The target is the recombinase RecT from Arsenophonus, possibly a single domain of it: MNTELQTMNNVYTNLQSVIMQQGIASLLPAQVTPEQFTRTAATALIENAELQKADKQSLVLALTRCAKDGLMPDGREAALVVRSTKVNNQFVKKAVYMPMVDGVIKRARQSGQVANIIAKVVYAQDEFE

The starting minibinder: DDYYIYRYFYFKGYYYYYYAYRDKKKKDYYLLKIIVYNPDKGNALIVTIEFYGSEGVEEILFQ

The predicted pose of the binder on its target:
Amino acid sequence: MNTELQTMNNVYTNLQSVIMQQGIASLLPAQVTPEQFTRTAATALIENAELQKADKQSLVLALTRCAKDGLMPDGREAALVVRSTKVNNQFVKKAVYMPMVDGVIKRARQSGQVANIIAKVVYAQDEFE
Amino acid sequence: DDYYIYRYFYFKGYYYYYYAYRDKKKKDYYLLKIIVYNPDKGNALIVTIEFYGSEGVEEILFQ
């Protein structure tokens, strides 16, 4: 069996089971369905083979934190990245949740504590002027 | 003491830098600055979020 032909179905099914069994679905805000979250996470794993090879416990933790913050792991609100961490003198690949710009702005506005948001693009040449 | 670097990382061609610090101009205001640097074009997106206090910044960064 060609693993490429089964990758999306296997990844989706495994993630769906994890998300339901680990209680991650219950952390999602009302406007985010478990199916939408799972498909977005599955897409992230398909697009990044190193993420599929990461320590499974770290992936569960990363997904839990992402769901708790109410962000989609789509590379825009949040990203799942791989970091090597030293454990018992060996490097282990771990999945890490990283809120992205859109995600940080979303959570900031939801906090009710924002006074102002300013966004600008700066070029190196503009800094000298 | 008024400055805190939360994270920096590389993702899909961009460098990300997250900083939080107290706003010297406004009492009890905190700034979260996100810099997204594109090394290929030599430009950066800079987003600055001003909070009424440190609790909002900590809620976003320390989960």

The binder's fourth strand pairs backbone to backbone with the target's Q113–A124 stretch. Nearby, binder side chains meet the target helix bearing V104, R107 and A108, while aromatics from the first two strands cover target M98 and M100.

The structures and outcomes here all come from computation, not experiment. Each mutant is compared with the template, the best design up to that point.

## Y8F/L45I

What do two conservative swaps do? Binder Y8 hydrogen-bonds to target R83 through its backbone, and L45 grazes target A119, K120 and V121.

Prediction: The mutant is a poorer predicted binder. F8 keeps the bond and I45 remains peripheral, but binder I49 loses target A108. Neither swap can be singled out.

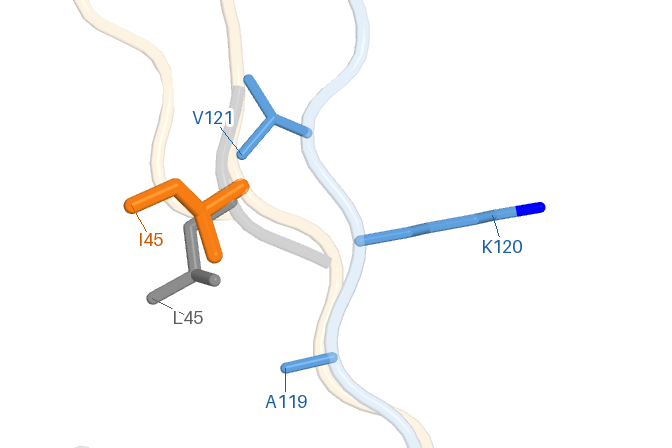
L45I beside target A119, K120 and V121, with the old side chain gray, the new one orange and target residues blue. The close-ups each come from a single predicted structure, whose polar contacts are dashed; the description keeps to bonds found in a majority of the models.

## F51I

Can isoleucine stand in for a ring? Binder F51, on the fourth strand, rests against target A108, Q113 and V114.

Prediction: The swap is expected to reduce affinity. I51 only brushes Q113, and neighboring binder Y52 loses its packing. The shorter, branched side chain probably cannot span this patch.

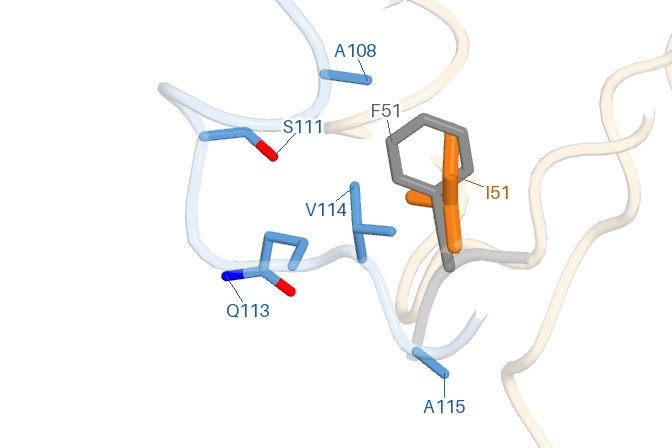
F51I with target A108, Q113 and V114.

## G56A

What does a methyl group do in the binder's helix? G56 has no consistent contact with the target.

Prediction: The calculation favors this mutant, which becomes the template. A56 lies against target Q113 and hydrogen-bonds to it through the backbone. Alanine may also steady the helix, being less flexible than glycine.

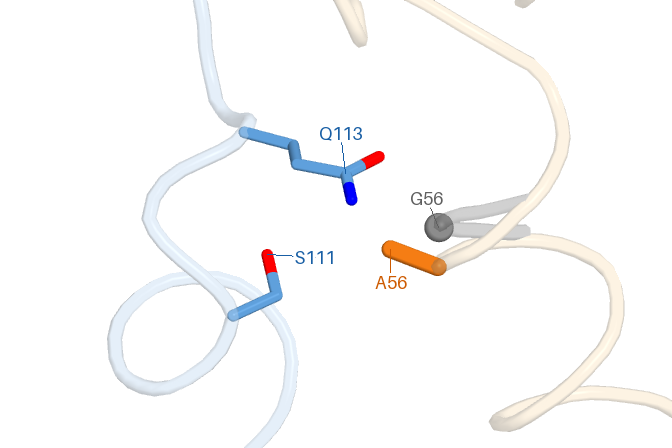
G56A with target S111 and Q113.

## N43A

What if binder N43 is trimmed? It sits early in the fourth strand, against target V121 and Y123.

Prediction: The mutant is inferior by the score. A43 keeps Y123 but loses V121, and some packing fades at the strand's far end. Asparagine's extra reach may help seat the strand.

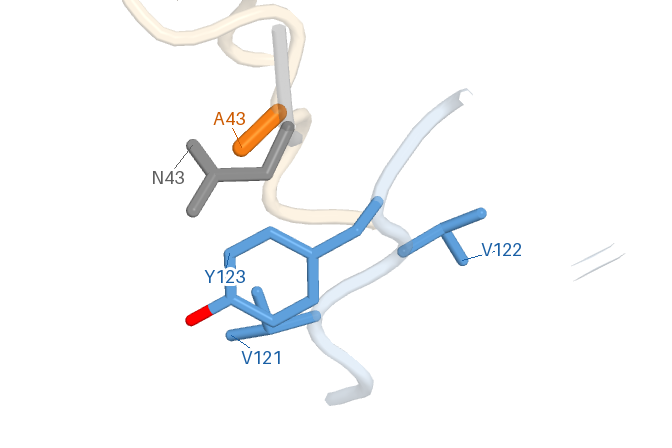
N43A with target V121 and Y123.

## Y52K

Can lysine replace binder Y52? This loop residue shares a backbone hydrogen bond with target Q113 and leans on Q113, V114 and A115.

Prediction: The calculation is about even, so the template stays. K52 loses the packing but keeps the bond, suggesting that the backbone matters more here than the ring.

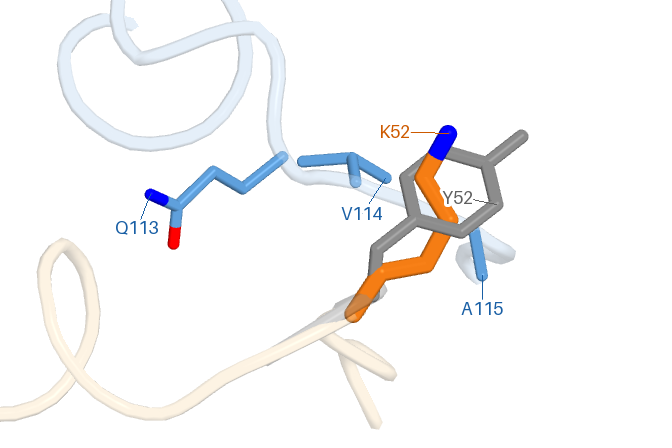
Y52K with target Q113, V114 and A115.

## E50A/E55D

What happens when two glutamates shrink? Binder E50 pairs with the backbone of target A115 and N116 and touches both, while E55, in the helix, skims target Q113.

Prediction: Expected affinity is essentially unchanged. A50 retains only the backbone bonds, and D55 makes no lasting contact. Both glutamate side chains look dispensable.

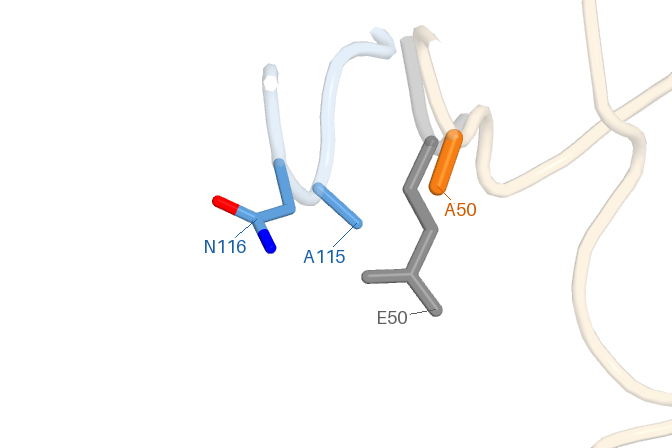
E50A with target A115 and N116.

## F9Y/E50P

What about an added hydroxyl and a proline? Binder F9, on the first strand, covers target M98 and M100; E50 pairs with target A115 and N116.

Prediction: This is a far poorer predicted binder. Y9 trades M100 for target R83, P50 loses the backbone bond to N116, and binder K12 loses its salt bridge to target E47. Proline has no amide hydrogen for strand pairing, a plausible cause, though F9Y may share the blame.

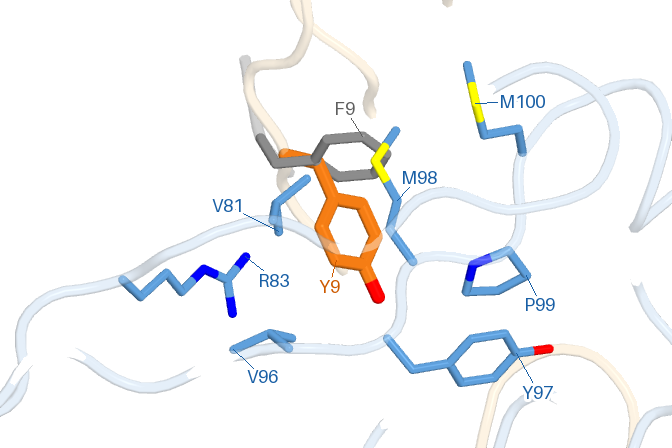
F9Y with target R83, M98 and M100.

## Y52Q

How does a neutral, polar side chain fare in this loop? Binder Y52 lies along target Q113–A115, bonded to the backbone of Q113.

Prediction: The mutant is level with the template by the score. Like lysine, glutamine gives up the packing and preserves the bond, again implying that the ring is optional.

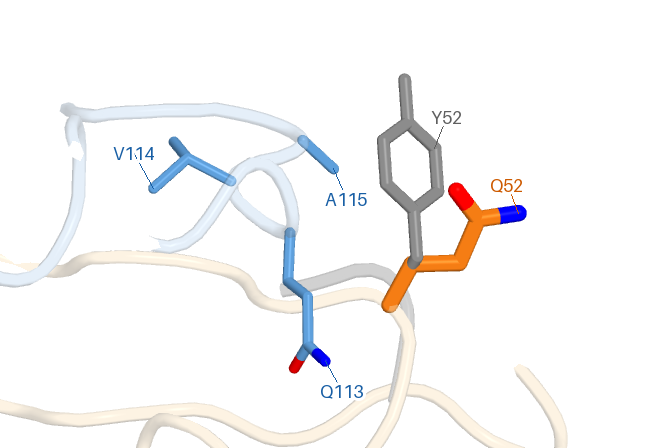
Y52Q with target Q113, V114 and A115.

## I49V

Does one carbon matter? Binder I49 points from the fourth strand into a hydrophobic pocket of target I105, A108, V114 and I117.

Prediction: The calculation disfavors the swap. V49 reaches V114 and I117 but not the helix residues I105 and A108. The pocket seems to need a close fit, which valine is too short to provide.

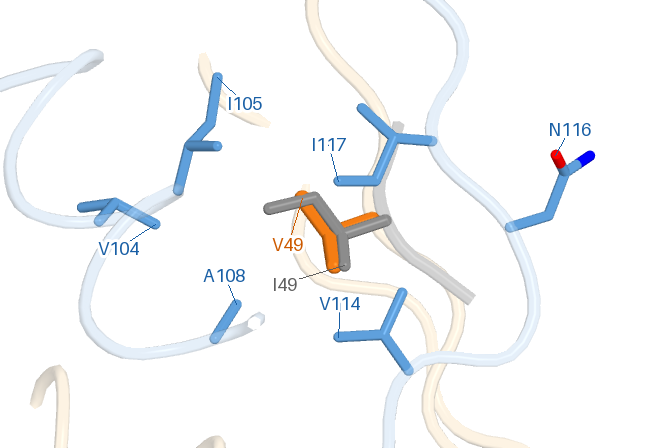
I49V with target I105, A108, V114 and I117.

## I46A

What about shortening another isoleucine on that strand? Binder I46 pairs with the backbone of target K120 and contacts V122.

Prediction: The mutant is a comparable predicted binder, and the template stands. A46 loses V122 but holds the backbone bond, which apparently matters more at this position.

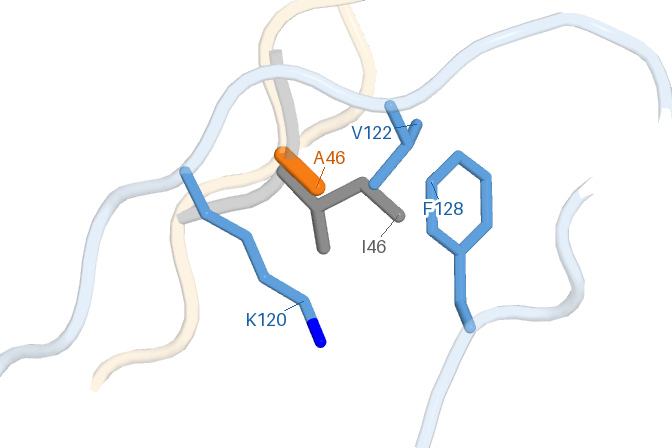
I46A with target K120 and V122.

## E59D/Q63L

What do two swaps near the binder's C-terminus do? E59, in the helix, hydrogen-bonds through its backbone to target R107. Q63 hydrogen-bonds to target D69 and touches Y97.

Prediction: The pair is expected to enhance affinity, and both swaps join the template. D59 forms a salt bridge with R107. L63 nestles against target Y97, M98 and P99, with a backbone bond to R65. Charge pairing and hydrophobic burial could each help, but their shares are unknown.

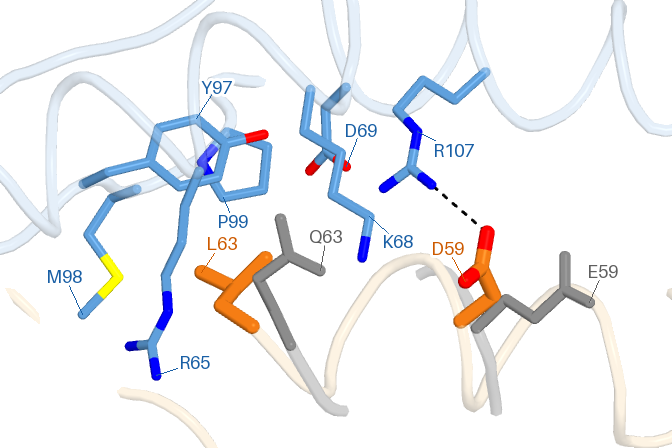
Q63L and E59D with target R65, D69, Y97, M98, P99 and R107.

## R7Y/G42K

What if one positive charge goes and another appears? Binder R7, on the first strand, now has no stable target contact. G42 begins the fourth strand, paired with the backbone of target A124.

Prediction: The mutant is inferior by the score. Y7 just grazes target M98 and P99, and K42 keeps the pairing. Elsewhere, binder L63 loses its bond to target R65, though which swap is responsible is unclear.

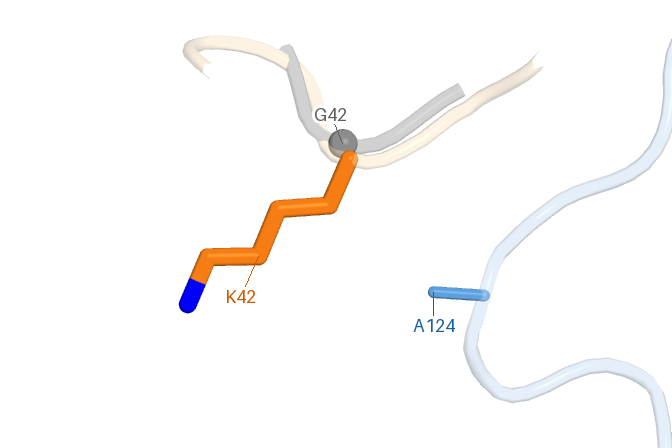
G42K with target A124.

## I49W

How does the pocket respond to tryptophan? In the current template, binder I49 sits among target A108, V114 and I117.

Prediction: The calculation strongly disfavors this mutant. The binder settles into a different position, with W49 against target V101, I105, I117 and A119, and binder Y18 loses its bond to target P99. The ring is probably too bulky for the original fit.

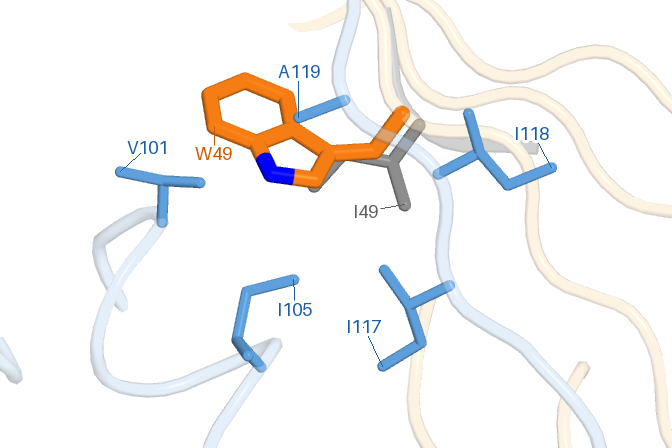
I49W with target V101, I105, I117 and A119, the old binder overlaid on the new pose.

## Y52K on the updated template

Does lysine behave differently with D59 and L63 present? Binder Y52 still lies along target Q113–A115, with its backbone bond to Q113.

Prediction: Expected affinity hardly moves, and tyrosine stays. K52 keeps the bond and this time touches Q113 and A115, consistent with a tolerant position.

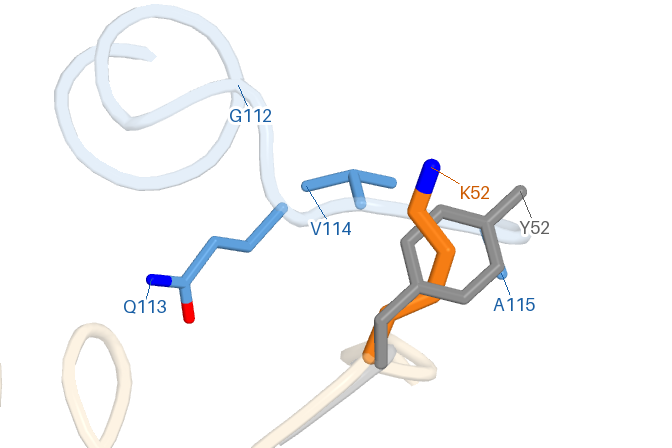
Y52K with target Q113, V114 and A115.

## R7Y

What does R7Y do without G42K? Binder R7 makes no persistent contact with the target.

Prediction: This is a poorer predicted binder, so R7Y alone could account for the earlier pair's result. Y7 finds no steady partner either, while binder E50 and L63 lose packing against target A115 and M98, respectively. Contacts at position 7 do not explain the decline.

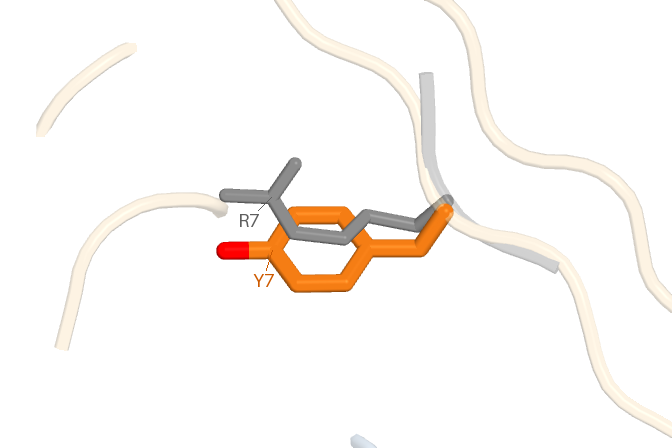
R7Y, with no target residue close enough to draw.

## G42L/I49Y

What about larger residues at two points on the fourth strand? Binder G42 pairs with target A124, and I49 contacts target A108, V114 and I117.

Prediction: The pair is expected to reduce affinity sharply. The binder moves, backbone bonds to target V122 and A124 disappear, and L42 meets target F128. Y49 takes the same partners as tryptophan did, which points to crowding, although G42L may contribute.

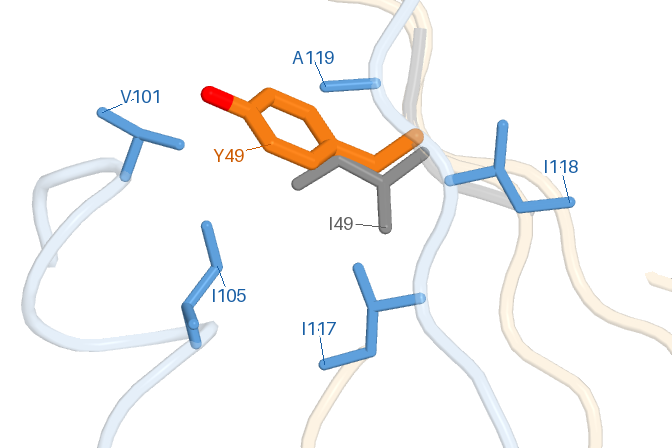
I49Y with target V101, I105, I117 and A119, the old binder overlaid on the new pose.

## What this target wants

The best design carries G56A/E59D/Q63L. It is a better predicted binder than the start, with a confidently modelled interface: DDYYIYRYFYFKGYYYYYYAYRDKKKKDYYLLKIIVYNPDKGNALIVTIEFYGSEAVEDILFL

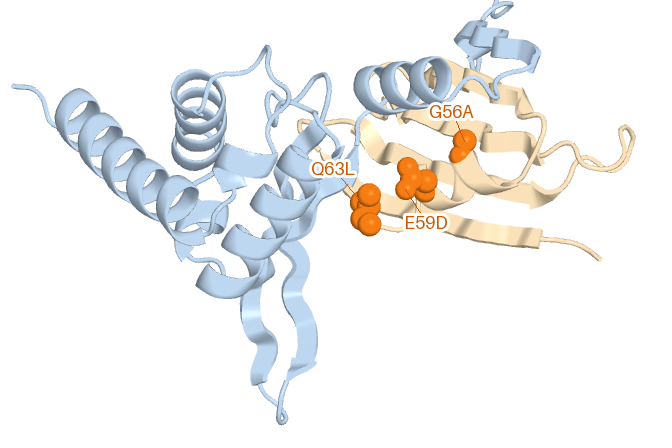
The final complex, with the target pale blue, the binder pale orange and side chains that differ from the start as orange spheres.

The predictions favor unbroken backbone pairing between binder residues 42–52 and target Q113–A124. Along that stretch, they prefer isoleucine at 49 for the A108/V114/I117 pocket, phenylalanine at 51 beside it, and asparagine over alanine at 43. Binder positions 46, 50 and 52 accept the smaller or polar replacements that keep their backbone bonds.

Beyond the strand, the calculation favors alanine at binder position 56 against target Q113. It also favors, as a pair, aspartate at 59 facing target R107 and leucine at 63 on target Y97–P99. Binder F9, F11 and Y16 cover target M100 in the final model, though none was tested alone.

The predictions argue against shrinking binder I49 or F51, putting a bulky ring at 49, or replacing R7 with tyrosine. Proline at 50 also looks risky, although it was tried only alongside F9Y.